The target was the bacterial UPF0102 protein GW756_04185.

Target sequence: MSKSKLLGAEGEDYAAYYLKLKGKEIIARNVHASGGELDIIAYDKSSDVFLLIEVKTRSDESFAQGVEAVGRSKQKKMEKAAAHFFLHILRWPQMPVYEIHALVLTAGIGNGEFNVQYYDDLS

Starting minibinder sequence: MDPEKLLEKMIENPEDYVLDFSKDEPSLEQALLLAMRATQYAGIKDVEDIKEDVKLQFPNVSEENMELVEILFKKYIEYLKEKEKQ

All structures and outcomes here were computed, so statements about binding describe predicted interface quality, untested by experiment.

## Round 1: E15N and F21S

The starting design served as the first reference, and E15N and F21S altered one of its loops. Glu15 had hydrogen-bonded to the target's Lys20 through a backbone group. Phe21 had formed a backbone-to-backbone hydrogen bond with the target's Arg29 and rested its ring against Val31, Phe85 and Ile89.

Predicted affinity fell sharply, and no reliable binding arrangement emerged. Serine could hardly cover the hydrophobic patch as phenylalanine had, although the two mutations could not be judged separately.

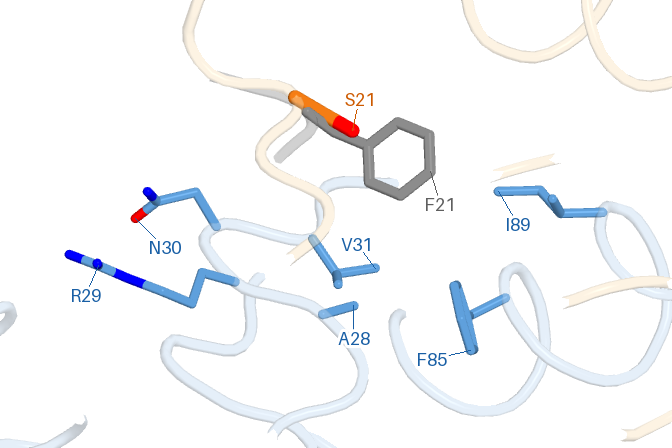
F21S beside target Arg29, Val31, Phe85 and Ile89, with the old side chain gray, the new one orange and target residues blue. The close-ups each come from a single predicted structure, whose polar contacts are dashed; a bond that most other predictions lack is treated as absent in the text.

## Round 2: D20W

D20W replaced the binder's Asp20, a loop residue hydrogen-bonded to target Asn30.

The modelled interface deteriorated severely, leaving the binder's placement uncertain. Tryptophan lacks aspartate's hydrogen-bond acceptors and is far larger, so lost bonding or crowding may have been responsible.

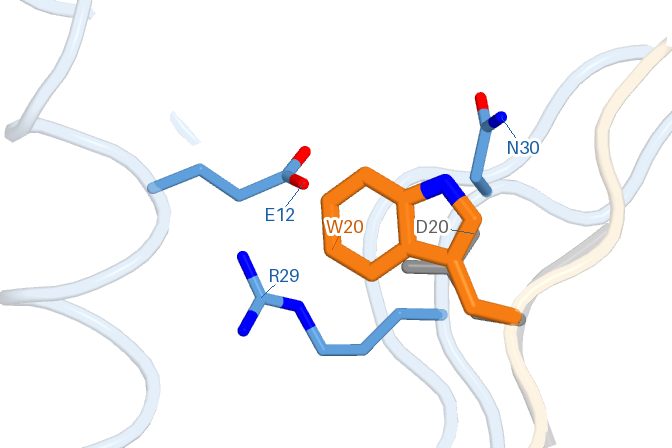
D20W with target Glu12, Arg29 and Asn30.

## Round 3: F21D

F21D put a carboxylate in place of the binder ring that lay against the target's Val31, Phe85 and Ile89.

Predicted affinity dropped steeply, and the complex could not be modelled with confidence. Burying a charge among nonpolar side chains is costly, which probably compounded the loss of the ring.

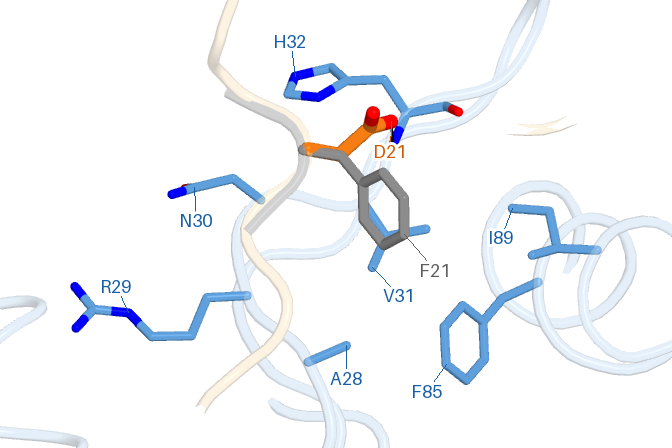
F21D near target Val31, Phe85 and Ile89.

## Round 4: F21W and S22E

F21W enlarged the ring on that same patch, while S22E changed the adjacent serine, which had leaned on target Asn30.

The modelled interface was much poorer, with no dependable binding geometry. Tryptophan may have been too bulky for the site, but the glutamate could also have contributed.

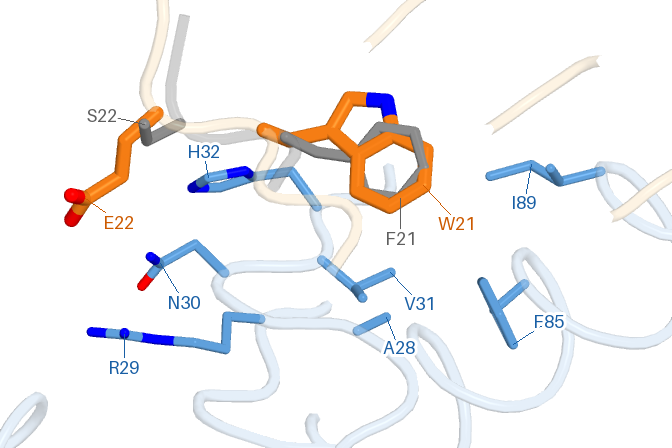
F21W and S22E with target Asn30, Val31, Phe85 and Ile89.

## Round 5: D53Y and L56E

D53Y and L56E lay in the binder's third helix. Asp53 had packed against target Arg91 and formed a salt bridge with it, whereas Leu56 had only grazed that arginine.

Predicted affinity rose substantially, and this design became the reference. Tyr53 lay against Arg91 and hydrogen-bonded to the backbone of target Ile89, while Glu56 took over the salt bridge. The pair probably helped by adding a broad aromatic surface while preserving a charge partner for the arginine.

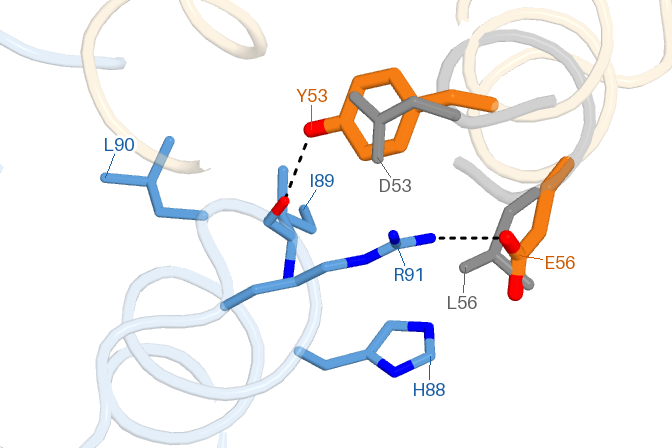
D53Y and L56E beside target Ile89 and Arg91.

## Round 6: Y53S

Y53S removed the binder's new ring, which had contacted target Arg91 and placed its hydroxyl near the Ile89 backbone.

The modelled interface deteriorated markedly. Ser53 scarcely reached either residue, and Glu56 lost its salt bridge. New packing by the binder's Leu19, Leu34 and Ile44 did not compensate. This single mutation suggested that tyrosine's size and reach mattered, and that a hydroxyl alone was insufficient.

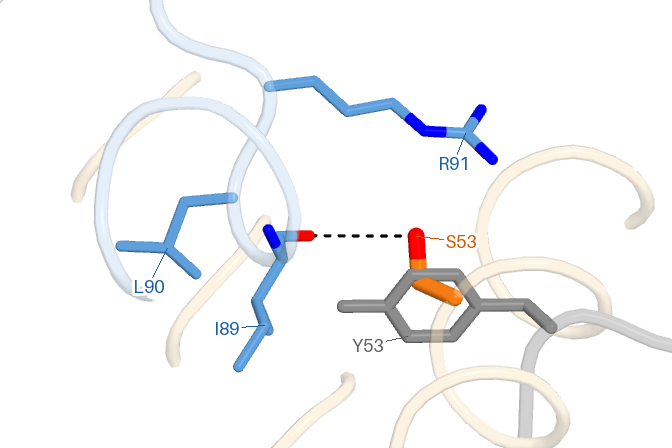
Y53S with target Ile89, Leu90 and Arg91.

## Round 7: Y53D and Q57N

Y53D returned aspartate to the position where tyrosine had engaged target Ile89 and Arg91. Q57N shortened a glutamine in the same helix that had also touched Ile89.

Predicted affinity fell. Asp53 recovered its salt bridge, Asn57 still touched Ile89, and the binder's Glu56 gained a hydrogen bond to target His88. Charge pairing apparently did not replace what the ring had supplied, though Asn57 may have shared the blame.

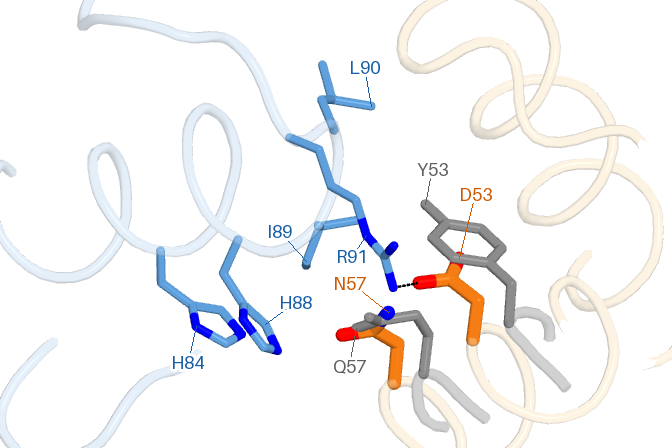
Y53D and Q57N near target His88, Ile89 and Arg91.

## Round 8: F21I

F21I exchanged the binder's aromatic contact with target Val31, Phe85 and Ile89 for a branched aliphatic side chain.

A large fall in predicted affinity followed, and the binder had no trustworthy placement. Hydrophobicity alone seemed inadequate here, pointing to a need for phenylalanine's flat shape.

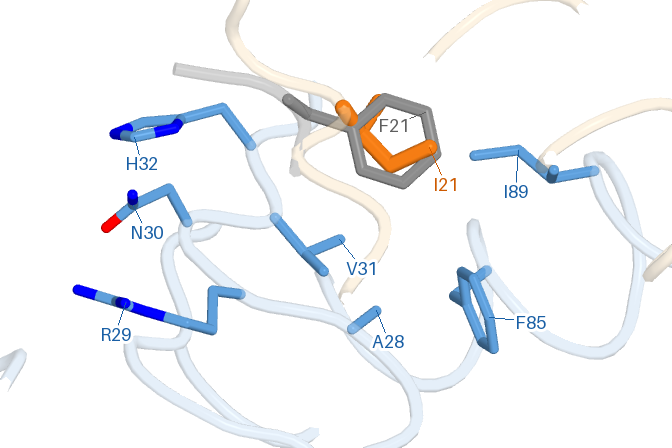
F21I beside target Val31, Phe85 and Ile89.

## Round 9: L19V and Y41F

L19V shortened a loop residue that had packed against target Ala28 and shared a backbone hydrogen bond with Arg29. Y41F removed the hydroxyl from a tyrosine in the binder's second helix that had rested on target Leu90 and Trp92.

The modelled interface deteriorated greatly. Val19 kept the backbone bond but lost Ala28, while Phe41 kept its packing and gained a backbone hydrogen bond with Trp92. Lost packing at position 19 was a plausible cause, but the missing hydroxyl could not be excluded.

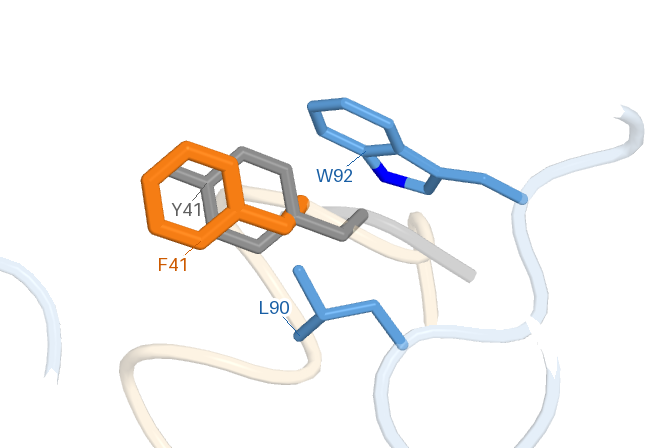
Y41F with target Leu90 and Trp92.

## Round 10: A38I and Q57G

A38I enlarged a second-helix alanine that had made no consistent target contact. Q57G removed the third-helix side chain that had lain against target Ile89.

Predicted affinity rose, and both mutations entered the reference. Ile38 only brushed target Ile89, Leu90 and Arg91, and Gly57 hardly met Ile89. Elsewhere, the binder's Leu19 gained packing against Phe85, Leu34 against Ile89 and Ile44 against Arg91, although Tyr53 lost its hydrogen bond. The benefit may have come from a resettling of the binder, but the same packing had appeared with Y53S and did not guarantee improvement.

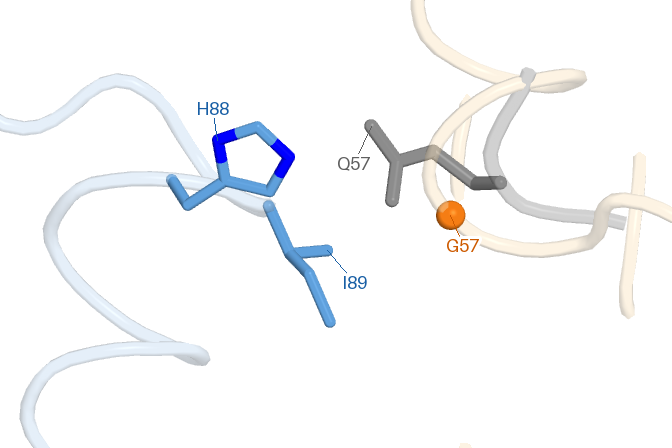
Q57G near target His88 and Ile89.

## Round 11: F21I and S22E

F21I and S22E were combined on the updated reference, where Phe21 had contacted target Arg29, Val31, Phe85 and Ile89, and Ser22 had touched Asn30.

Predicted affinity fell a long way. Yet Ile21 retained the same partners, and Glu22 reached target His32 as well as Asn30. The contacts did not explain the loss, though it agreed with the earlier result for F21I alone.

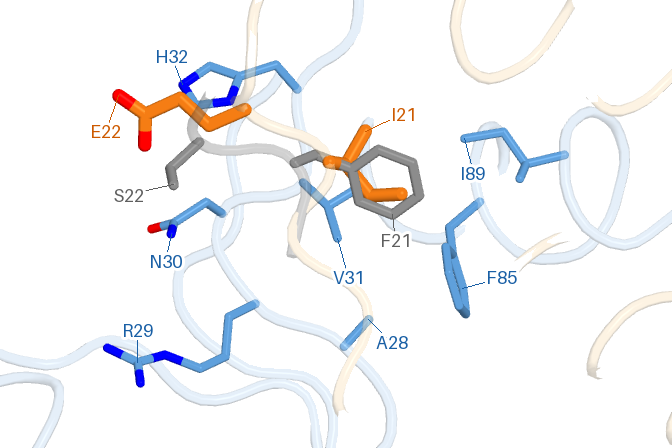
F21I and S22E with target Asn30, Val31, His32, Phe85 and Ile89.

## Round 12: L19I

L19I moved the branch point of a binder side chain that had packed against target Ala28 and Phe85, while its backbone bonded to Arg29.

The modelled interface deteriorated. Ile19 preserved the backbone bond but lost its packing against both residues. Like valine, isoleucine branches next to the backbone, a shape that apparently reached this surface less well than leucine.

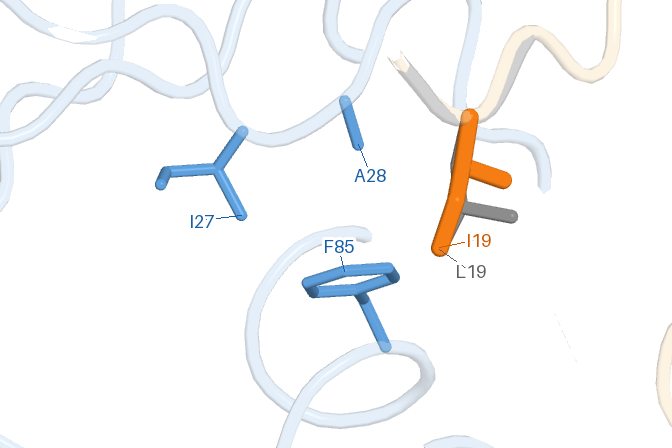
L19I beside target Ile27, Ala28 and Phe85.

## Round 13: A42S

A42S added a hydroxyl to a second-helix alanine that had packed against target Arg91.

The modelled interface improved, making this design the reference. Ser42 hydrogen-bonded to target Trp92 and to the backbone of Leu90. The binder's Ile38 now packed against Ile89, and Tyr41 gained contact with Ile27 and a backbone hydrogen bond with Trp92. Val18 lost contact with target Ala28, and Glu56 gave up its salt bridge. Serine probably succeeded by satisfying nearby polar groups while adding little bulk.

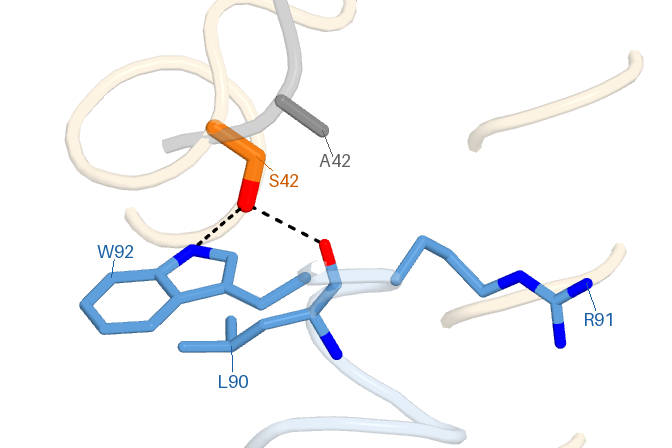
A42S with target Leu90, Arg91 and Trp92.

## Round 14: S42R and E56I

S42R replaced the serine bonded to target Leu90 and Trp92. E56I replaced a glutamate that by then lay against target His84, His88 and Ile89.

Predicted affinity declined. Arg42 bonded to the Arg91 backbone and packed against Arg91 and Trp92, but serine's bonds were gone, and Ile56 retained only His88. The binder's Ile38 and Tyr41 also lost their recent gains. The long arginine may have disturbed the local fit, though either mutation could have been responsible.

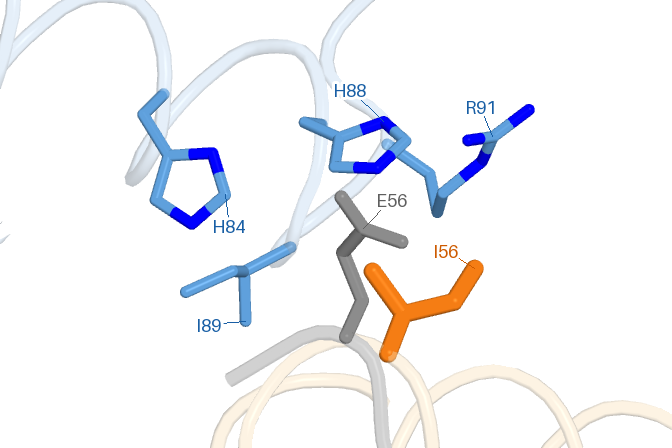
E56I near target His84, His88, Ile89 and Arg91.

## Round 15: L34A

L34A trimmed a leucine in the binder's second helix that had touched target Ile89.

Predicted affinity was essentially unchanged, and the reference was kept. Ala34 made no lasting contact, and the binder's Leu19 and Glu56 lost some packing, while Phe21 gained target Ala28. Leu34 seemed dispensable, perhaps because other binder residues also covered Ile89.

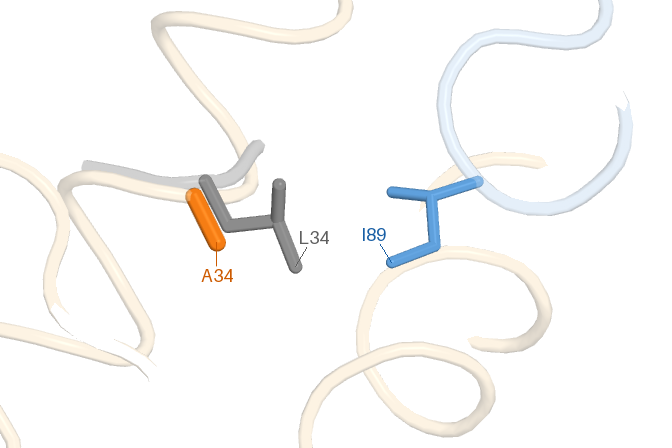
L34A beside target Ile89.

## Round 16: I38L and G57Q

I38L reshaped a binder side chain that had packed against target Ile89. G57Q restored glutamine where glycine had made only glancing contact with that residue.

The modelled interface held about level, so the reference stood. Leu38 met target Leu90 instead, and Gln57 packed against Ile89. The packing that Leu19, Leu34 and Ile44 had gained in round 10 disappeared, while the binder's Glu15, Val18 and Glu56 picked up contacts. These exchanges apparently balanced, suggesting that glycine was not essential.

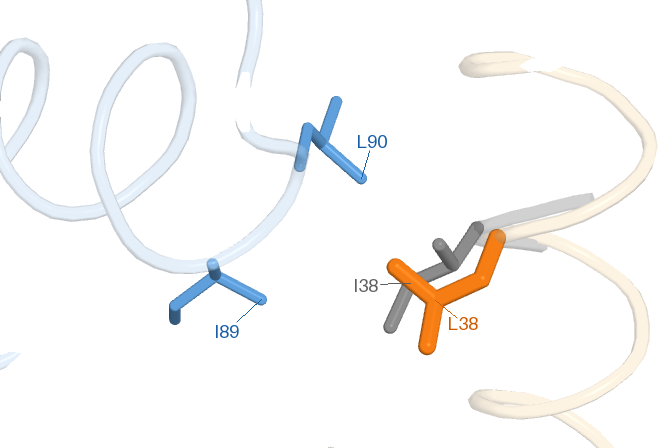
I38L with target Ile89 and Leu90.

## Round 17: F21K and Y41F

F21K and Y41F altered two of the binder's aromatic residues. Phe21 had covered target Val31, Phe85 and Ile89, with backbone hydrogen bonds to Arg29 and His32. Tyr41 had packed against Ile27 and Leu90, with a backbone hydrogen bond to Trp92.

Predicted affinity plunged. Lys21 kept only Arg29 and Val31. Phe41 still packed extensively, now also against target Phe50 and Trp92, but neither it nor Ser42 hydrogen-bonded to Trp92. Placing a charged side chain at the hydrophobic patch was the likelier cause, given the earlier results at position 21.

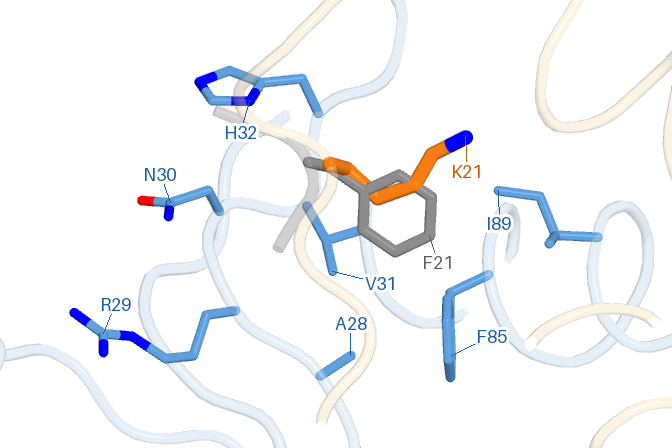
F21K near target Arg29, Val31, His32, Phe85 and Ile89.

## Round 18: S22R and Y41I

S22R changed the binder's small contact with target Asn30, and Y41I removed the ring that had spanned target Ile27 and Leu90.

The modelled interface deteriorated badly. Arg22 still touched Asn30 but brought a positive charge close to target Arg29. Ile41 packed against Leu90 and Trp92 without reaching Ile27, and the hydrogen bonds to Trp92 were lost. Repulsion and reduced reach could both have contributed.

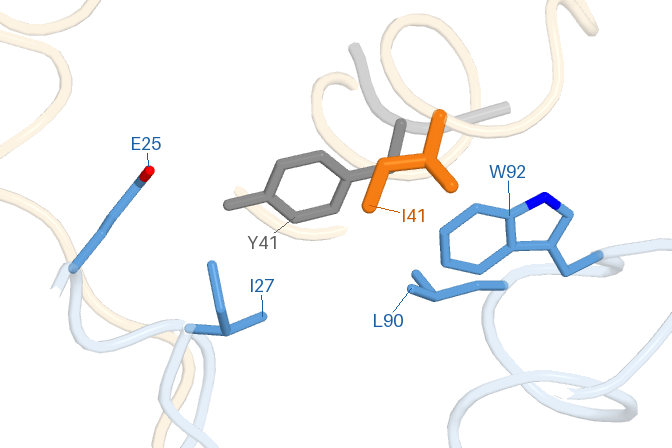
Y41I with target Glu25, Ile27, Leu90 and Trp92.

## Round 19: S42V and G57M

S42V removed the binder hydroxyl associated with bonds to target Leu90 and Trp92. G57M added a long side chain where glycine had barely approached target Ile89.

Predicted affinity fell heavily. Val42 merely skimmed Leu90. Met57 packed against target His88 and Ile89, but the binder's Leu34 and Ile38 lost Ile89, and Leu19 lost Phe85. Valine could not reproduce serine's hydrogen bonds, and methionine may have displaced its neighbors.

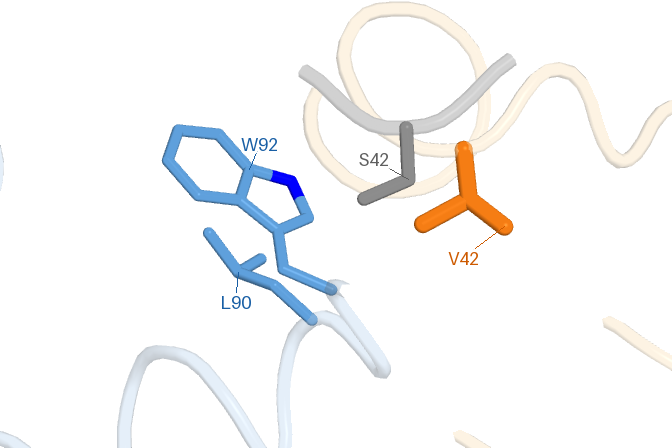
S42V beside target Leu90 and Trp92.

## The final design

The best design was the reference from round 13, carrying A38I, A42S, D53Y, L56E and Q57G. Its interface was modelled with confidence, and its predicted affinity was far above that of the start.

Final sequence: MDPEKLLEKMIENPEDYVLDFSKDEPSLEQALLLAMRITQYSGIKDVEDIKEYVKEGFPNVSEENMELVEILFKKYIEYLKEKEKQ

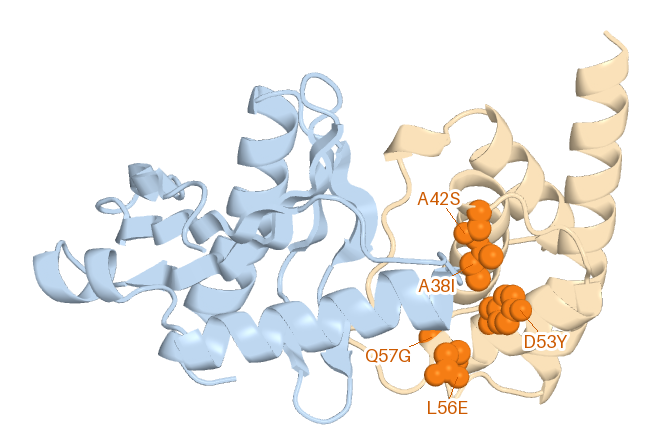
The final complex, with the target pale blue, the binder pale orange and side chains that differ from the start as orange spheres.

## What the predictions favored

The predictions favored a binder loop that paired its backbone with target Arg29 and set Phe21 against Val31, Phe85 and Ile89. Every design that replaced this phenylalanine fared far worse. Beside it, they preferred Leu19 to beta-branched residues for reaching Ala28 and Phe85, and Asp20 to bulky tryptophan at Asn30. Small, neutral Ser22 was the safer choice, although its charged replacements appeared only alongside other mutations.

Along the target's Ile89 to Trp92 segment, the predictions favored a large aromatic residue, Tyr53, against Arg91, and a small hydrogen-bonding one, Ser42, at Leu90 and Trp92. Tyr41 and Glu56 were worth keeping, though neither was changed in isolation. Position 34 tolerated alanine, and positions 38 and 57 accepted either isoleucine with glycine or leucine with glutamine.

The changes to avoid were losing the ring at position 21 or 53 and, more tentatively, enlarging position 42, adding methionine at 57 or placing a positive charge near target Arg29.